# Designing a minibinder against a glutathione peroxidase from Pucciniales

What is being bound, and by what? The target is a glutathione peroxidase from Pucciniales, possibly only one domain of it. The binder is an 86-residue minibinder. Every structure and effect described here is a structure prediction model's expectation, not a measurement, and real binding may differ.

The target sequence: MTSQAIKNKVEDAISDHAIIVFSKSHCPYCNSTKKTFKEFNQEIHVVELDQCEDGAEQQAYLKTKTGQGTVPNIFIHKTHIGGNSDLQQLKEKGELRNLFR

The starting design: DNNKERKELLKIAEEYSKKIEKLGEEAMELAEKKGKESYEKDIKELMHQHHGYLEEFYKNPDEDAEKSFKFFFNTLKDIKKELLAQ

This is the structural model for those sequences.
């Protein structure tokens, strides 16, 4: 898959889903992220990068796009939120629910 | 609570933690030498996640924890591989 094809795939996924989490299957803080969205009754789209043939390429593009090469890598309404610690800070401040609109 | 099973889980966690700490130090040294600041940031975040996970593990040991330790180890291994290719 070409570099442009990877960019398009990731950008389309971010655009097509209100909440998208780029994840890996055995990442403990990816699981924490999923649990947080469930607590707020939010439907999420999850991309398990370790289960995709092009997962490494998607992760590399995300690092170029966001500066973050780690998972979870979270977007809400196309806005890059960051990782689990960033999500928990928003929750602690009471700001997270406003982002779901 | 089976004391023998708990000791085995703790031994697995100790063995993986040593490997993860060593690999994290090696990856960070390489990232710093090459001036790869975004990789330094990623390694710091990953080690922070590992330390937090290890703390929770010792409070409530989990039989499936080896998968989580493998995640940390393999992620650092991949980061180091990427750094060596630069």
């Amino acid at each position: 898959m070409t570099s442009q094809a990877i960019k398009n795939k990731v950008e389309d996924a971010i655009s097509d889903h209100a909440i998208i989490v780029f994840s890996k299957s055995h990442c403990p803080y990816c699981n924490s992220t999923k649990k947080t969205f469930k607590e707020f009754n939010q439907e999420i789209h999850v991309v398990e990068l370790d289960q995709c043939e092009d997962g490494a390429e998607q992760q590399a593009y995300l690092k170029t796009k966001t500066g973050q090469g780690t998972v979870p890598n979270i977007f809400i309404h196309k806005t890059h939120i960051g990782g689990n610690s960033d999500l928990q800070q928003l929750k602690e401040k009471g700001e997270l629910r406003n982002l779901f609109r | 609570d089976n004391n023998k099973e708990r000791k085995e889980l703790l031994k697995i966690a100790e063995e993986y933690s040593k490997k993860i700490e060593k690999l994290g130090e090696e990856a960070m040294e390489l990232a710093e030498k090459k001036g790869k600041e975004s990789y330094e940031k990623d390694i710091k975040e990953l080690m922070h996640q590992h330390h937090g996970y290890l703390e929770e593990f010792y409070k409530n040991p989990d039989e499936d924890a080896e998968k989580s330790f493998k995640f940390f180890f393999n992620t650092l291994k991949d980061i180091k591989k990427e750094l060596l290719a630069q």

How does the starting design sit? It is predicted to lay two helices against the target, helix 2 and helix 3. On helix 2, binder S38 hydrogen-bonds to target K63 through both its backbone and its side chain, and Y39 rests against the same lysine. D42 forms a salt bridge with K63 and hydrogen-bonds to the backbone of G69. Further along, Q49 meets Y29 and Y53 meets P28. On helix 3, K67 lies on H26, S68 and F72 lie on P28, and F71 fills a pocket lined by K24, H26, C27, P28 and V71. This design is the first current lead; an edit is carried forward only when it improves on the lead.

## G52E, K67P and F72Y

What if three positions around target residues H26, P28 and Y29 change together? On helix 2, G52 has only a glancing contact with Y29. At the start of helix 3, K67 covers H26, and F72 sits on P28.

The trio is predicted to be beneficial, and it becomes the current lead. E52 now hydrogen-bonds to Y29, while P67 and Y72 keep their predecessors' contacts. Elsewhere, L46 reaches T70 and S68 hydrogen-bonds to the backbone of H26. The added polar contacts probably help, though the three edits cannot be ranked against one another.

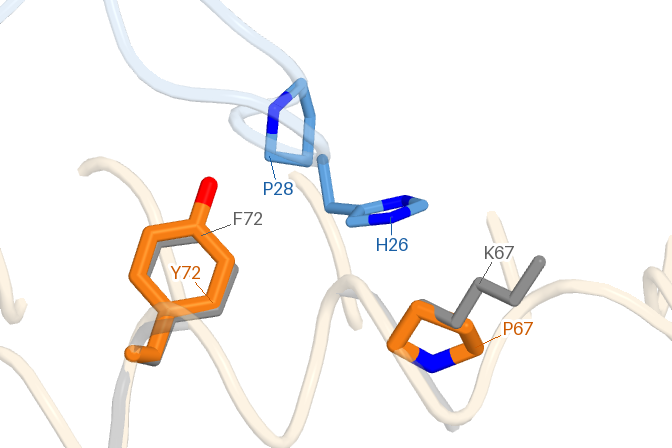
Close-up of K67P and F72Y, with the old side chains in gray, the new ones in orange and target residues H26 and P28 in blue. Throughout, dashed lines are the polar contacts of just the one model drawn; the discussion ignores those that don't recur across predictions.

## S38Y, Q49I and E52A

Can helix 2 trade polar side chains for an aromatic and two aliphatic ones? S38 holds K63 by hydrogen bonds, Q49 lies on Y29, and E52 hydrogen-bonds to Y29.

This design badly underperforms the current lead in silico, and the lead stays. The model no longer places the binder with confidence, so no new contacts can be read. I49 and A52 cannot replace the polar groups they remove, which may contribute, but the edits are not separated.

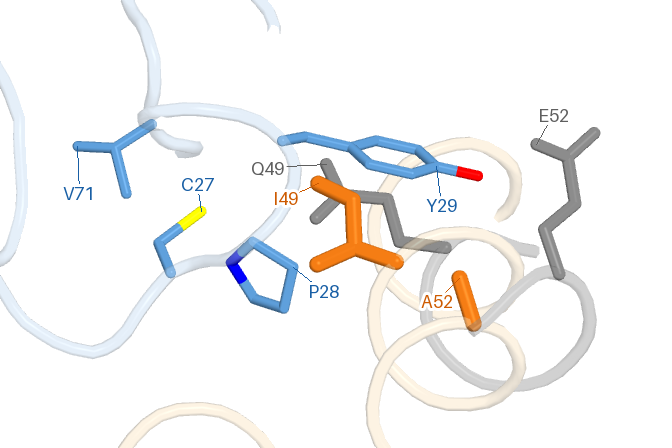
Close-up of Q49I and E52A, with target residues C27, P28, Y29 and V71.

## S38D, Y39L and F71L

Would a negative charge near K63 pay off, alongside two leucines in place of aromatics? S38 and Y39 both engage K63, and F71 occupies the pocket formed by K24, H26, C27 and V71.

The predicted effect is strongly negative, so the lead is unchanged. An acid facing a lysine sounds attractive, yet the interface is not confidently modelled. Losing two aromatic rings at once is a plausible cause, but the blame cannot be assigned to any one edit.

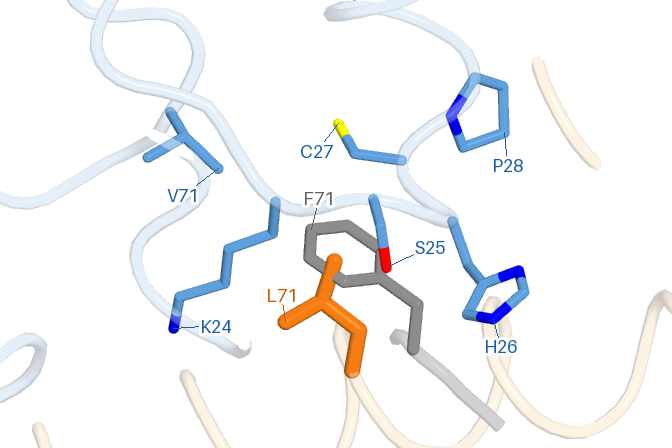
Close-up of F71L, with target residues K24, S25, H26, C27, P28 and V71.

## D42E, E52N and Y72Q

How much does the exact shape of a polar side chain matter? D42 bridges to K63, hydrogen-bonds to the backbone of G69 and touches T70. E52 hydrogen-bonds to Y29, and Y72 covers P28.

The combination is expected to hurt a great deal, and it is not kept. No dependable binding arrangement emerges. D42E keeps the charge but adds length, E52N removes a charge, and Y72Q removes an aromatic ring; any of these could matter.

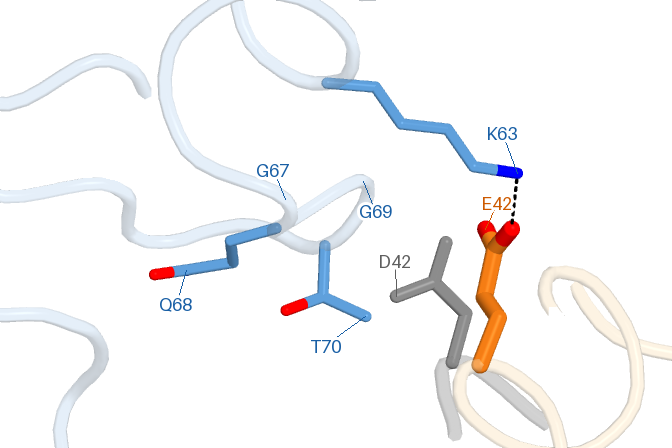
Close-up of D42E, with target residues K63, G67, Q68, G69 and T70.

## Y53M, F71N and Y72H

Can the aromatic cluster near P28 be thinned out? Y53 and Y72 both contact P28, while F71 sits among K24, H26, C27 and V71.

It is predicted to be very harmful, leaving the lead in place. The model loses confidence in how the two proteins meet. Asparagine is small and polar where phenylalanine was large and greasy, a likely weakness, though the other two edits may share the blame.

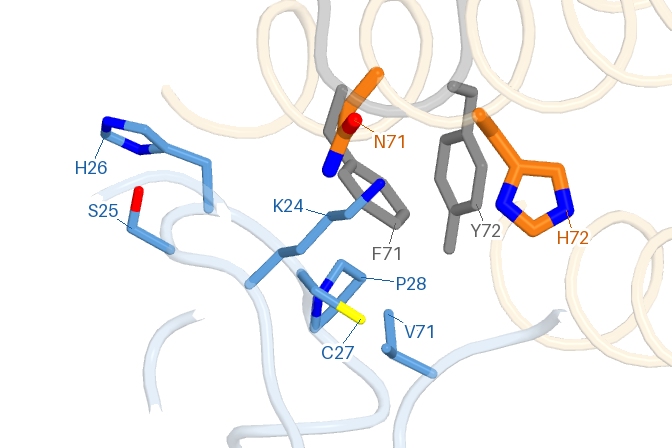
Close-up of F71N and Y72H, with target residues K24, S25, H26, C27, P28 and V71.

## Y72W

If an aromatic suits P28, is a larger one better still? This single edit replaces Y72, which rests on P28, with tryptophan.

Despite its modest look, it is predicted to be strongly deleterious, and Y72 stays. W72 keeps P28 and adds Y29, but E45 loses T70 and S68 loses its hydrogen bond to the backbone of H26. The bulkier ring probably costs more around it than it gains locally.

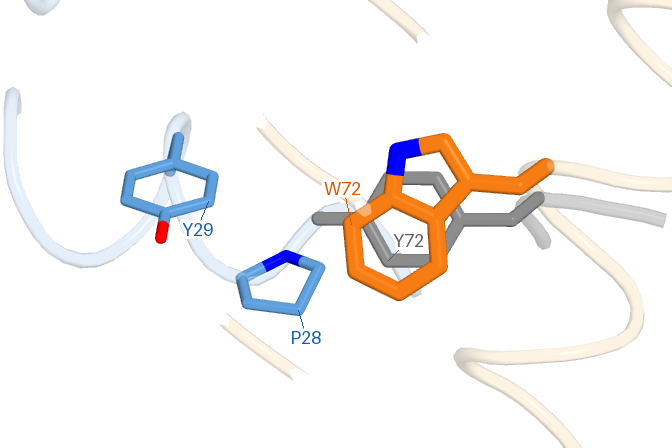
Close-up of Y72W, with target residues P28 and Y29.

## S38R, D42N and F71M

What if the charges near K63 change while the pocket residue becomes flexible? S38 hydrogen-bonds to K63, D42 makes a salt bridge with it, and F71 fills its pocket.

In silico, this design falls far behind the current lead, which remains. Its interface cannot be trusted in detail. S38R brings a positive charge towards a lysine and D42N gives up the negative one, so repulsion is a reasonable suspicion, with F71M as a possible accomplice.

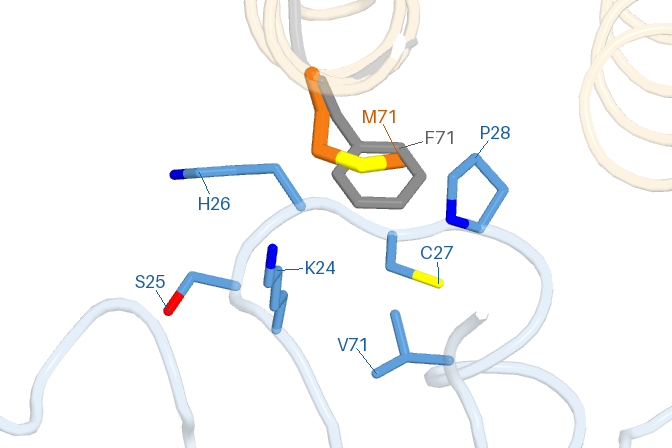
Close-up of F71M, laid onto the earlier design's pose, with target residues K24, S25, H26, C27, P28 and V71.

## Y53I, S68N and F71A

Can smaller or differently shaped side chains hold the H26 and P28 region? Y53 touches P28, S68 hydrogen-bonds to the backbone of H26 and also touches P28, and F71 fills the nearby pocket.

The model expects this set to hurt severely, and none of it is adopted. No reliable contacts replace the old ones. Alanine leaves much of the space once taken by phenylalanine empty, which probably matters, but the trio does not isolate it.

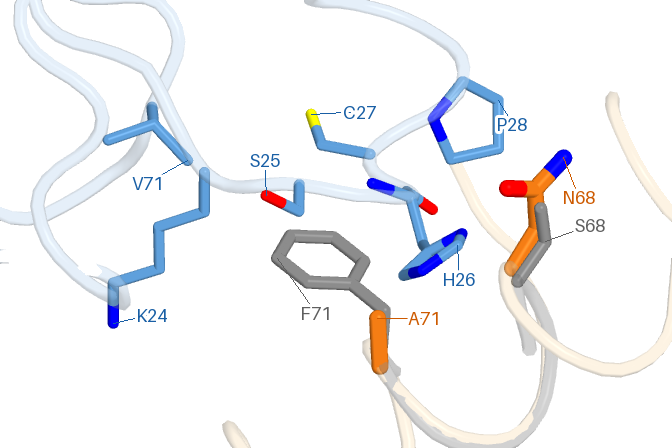
Close-up of F71A and S68N, laid onto the earlier design's pose, with target residues K24, S25, H26, C27, P28 and V71.

## K41R

Does swapping one positive side chain for another do anything at the rim? K41, on helix 2, has no lasting contact with the target.

The edit is predicted to be neutral, and the lead keeps K41. R41 only brushes G67. With the charge unchanged and so little contact on either side of the swap, a flat result is unsurprising.

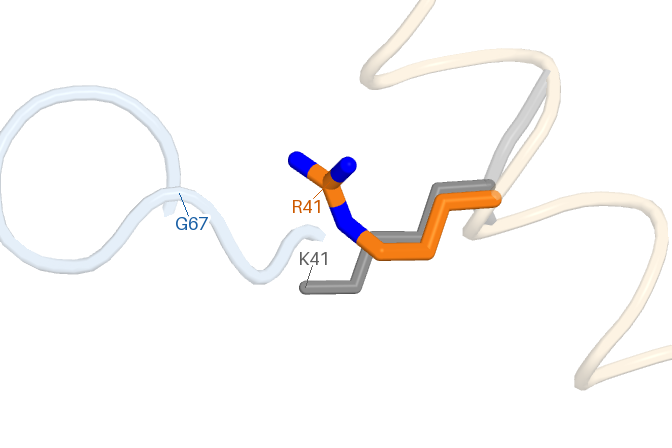
Close-up of K41R, with target residue G67.

## Q49L, Y53I and Y72M

Could a greasier, less aromatic surface cover Y29 and P28? Q49 lies on Y29, while Y53 and Y72 both meet P28.

The predicted effect is heavily negative, so nothing carries forward. The binder's placement is no longer confident. The set removes one polar group and two aromatic rings, and the result does not say which loss counts most.

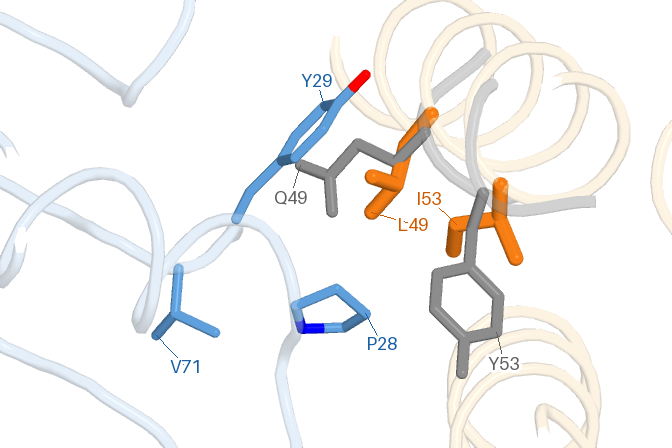
Close-up of Q49L and Y53I, with target residues P28, Y29 and V71.

## E45S, E52M and F71W

Can the pocket take a larger ring while helix 2 sheds two negative charges? E45 touches T70, E52 hydrogen-bonds to Y29, and F71 sits among K24, H26, C27 and V71.

This is expected to be much worse than the lead, which stands. The model offers no trustworthy interface. Tryptophan may be too large for the pocket, but the two lost acids are equally open to suspicion.

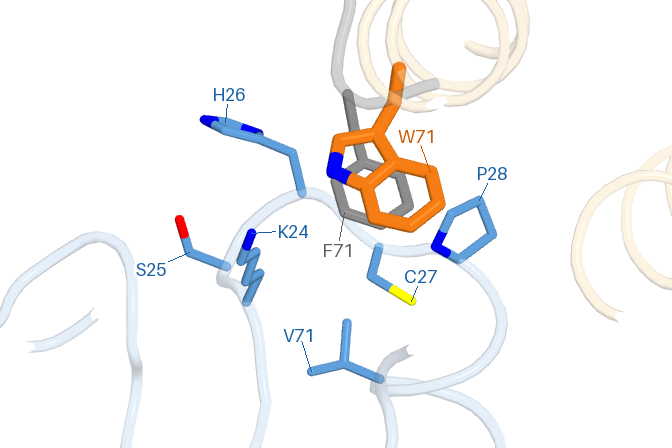
Close-up of F71W, with target residues K24, S25, H26, C27, P28 and V71.

## Q49M

What does Q49 contribute by itself? It rests on Y29, and methionine is similar in length but lacks the polar amide.

On its own, the edit is predicted to be severely harmful, and Q49 is retained. M49 still touches Y29, yet E45 loses T70 and S68 loses the backbone of H26. The missing polarity is the likeliest reason, since the direct contact survives.

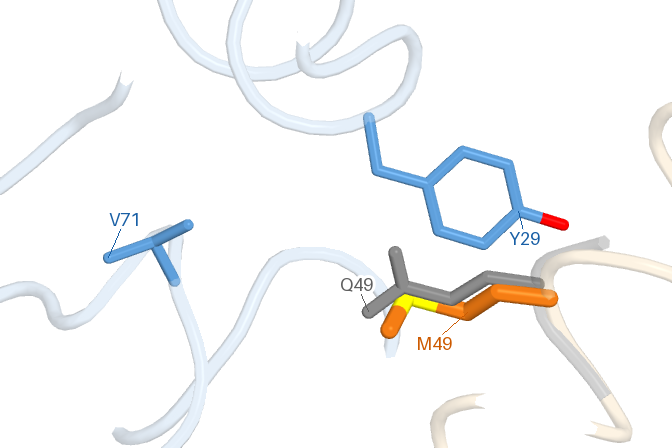
Close-up of Q49M, with target residues Y29 and V71.

## E45K

Does the sign of the charge at position 45 matter? E45 touches T70 on the target, and lysine reverses its charge.

The prediction is sharply unfavorable, and E45 stays. Yet K45 still reaches T70, and F71 even picks up P28. The contacts therefore don't explain the drop; the reversed charge is the natural suspect, but only that.

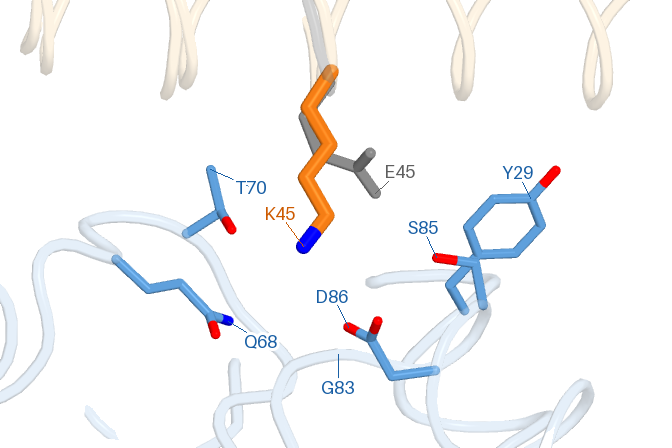
Close-up of E45K, with target residues Y29, Q68, T70, G83, S85 and D86.

## T75E

Can an idle position on helix 3 be put to work? T75 makes no steady contact with the target.

T75E outperforms the current lead in silico and takes its place. E75 forms a salt bridge with K24 and hydrogen-bonds to Q59, while F71 gains P28. An acid beside a lysine is a good match of charge, and because the edit is alone, the predicted gain belongs to it.

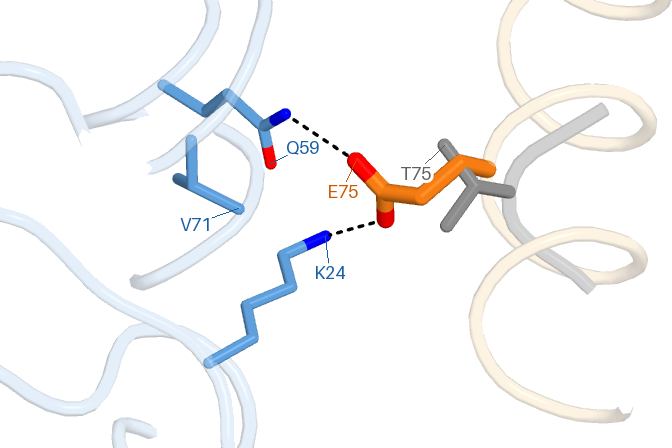
Close-up of T75E, with target residues K24, Q59 and V71.

## D64L

Does a loop residue away from the target matter? D64 sits before helix 3 and has no steady target contact.

Replacing it is predicted to be harmless but not useful, so the lead is unchanged. L64 does not reach the target either, which fits the absence of any clear effect.

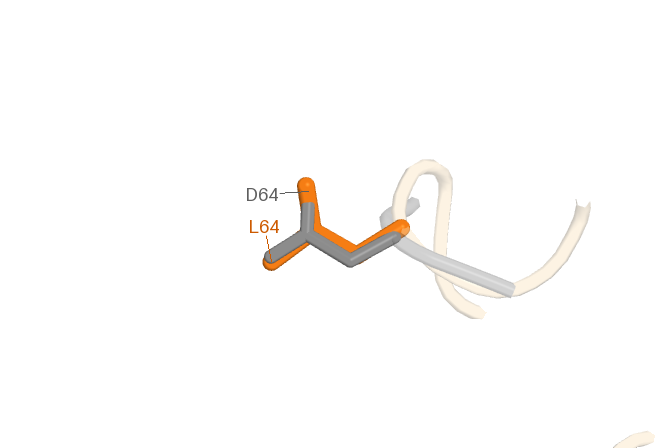
Close-up of D64L, where no target residue is close enough to be drawn.

## H48Y, Q49W and F71Y

Will more aromatic surface strengthen the grip? H48 just grazes Y29, Q49 lies on Y29, and F71 fills the pocket of K24, H26, C27, P28 and V71.

The design is expected to do far worse than the lead, and it is set aside. W49 keeps Y29 and adds S85, and Y71 keeps every pocket contact, but Y48 has no steady partner and E52 loses its hydrogen bond to Y29. Added bulk may disturb that bond, though the edits cannot be told apart.

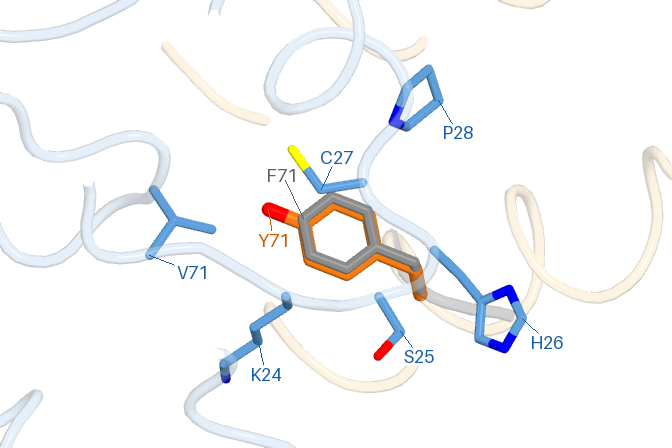
Close-up of F71Y, with target residues K24, S25, H26, C27, P28 and V71.

## L46K, P67M and E75A

Can three contact positions change character at once? L46 touches T70, P67 covers H26, and E75 holds K24 by a salt bridge and Q59 by a hydrogen bond.

The computed effect is strongly damaging, and all three residues stay as they were. The new interface is not confidently resolved. E75A removes the charge that pairs with K24, a probable cost, but L46K and P67M may add to it.

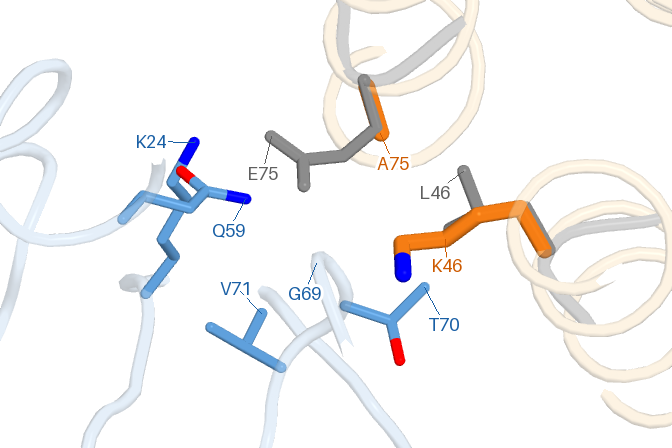
Close-up of E75A and L46K, laid onto the earlier design's pose, with target residues K24, Q59, G69, T70 and V71.

## Y39W

Is tyrosine special beside K63, or will another aromatic serve? Y39 lies against K63.

The swap is predicted to make no real difference, so Y39 remains. W39 keeps the same contact, suggesting that a broad aromatic face is enough here.

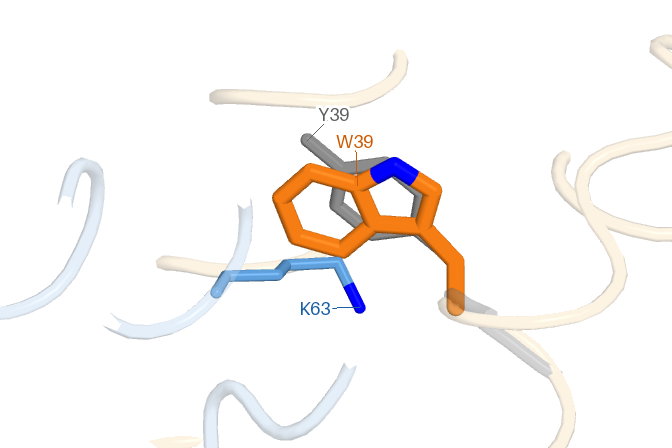
Close-up of Y39W, with target residue K63.

## The design that comes out ahead

Which design is best overall? It is the starting design with G52E, K67P, F72Y and T75E, and it is predicted to be far better than the start, with a confidently modelled interface.

The final sequence: DNNKERKELLKIAEEYSKKIEKLGEEAMELAEKKGKESYEKDIKELMHQHHEYLEEFYKNPDEDAEPSFKFYFNELKDIKKELLAQ

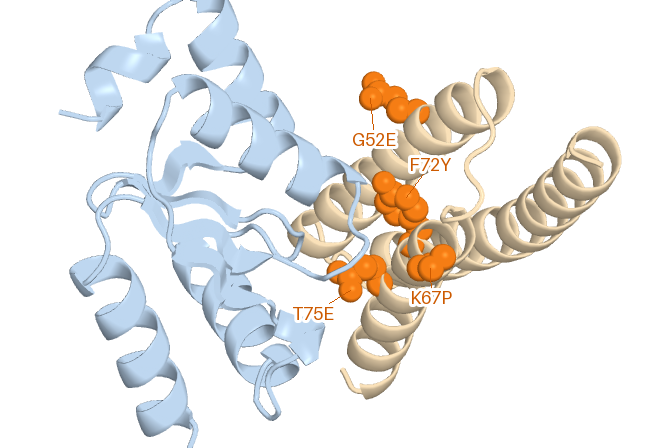
The whole final complex, with the target in pale blue, the binder in pale orange and the side chains that differ from the start as orange spheres.

## What this target wants from a binder

Which positions carry the predicted interface? On helix 2, S38, Y39 and D42 gather around K63; E45 and L46 meet T70; Q49 and E52 meet Y29; Y53 meets P28. On helix 3, P67, S68, F71 and Y72 cover H26 and P28, with F71 also reaching K24, C27 and V71, and E75 holds K24 and Q59.

What should each position offer? The clearest evidence comes from single edits. The predictions favor an acid at 75, glutamine rather than methionine at 49, glutamate rather than lysine at 45, and tyrosine rather than tryptophan at 72. Position 39 accepts either tyrosine or tryptophan. Positions 41 and 64 appear tolerant, at least to the one change tried at each.

Where is more doubt due? All six replacements for F71 land in much weaker designs, but always with other edits, so keeping phenylalanine is the cautious choice rather than a proven need. The same caution applies to S38, D42, E52 and Y53. P67 arrives in a successful trio, so its own share is unknown.

What is best avoided? The predictions disfavor reversing the charge at 45, losing the polar group at 49 and enlarging the ring at 72. They also warn that keeping a contact is not enough: Q49M, E45K and Y72W all hold on to their old partners and are still expected to hurt.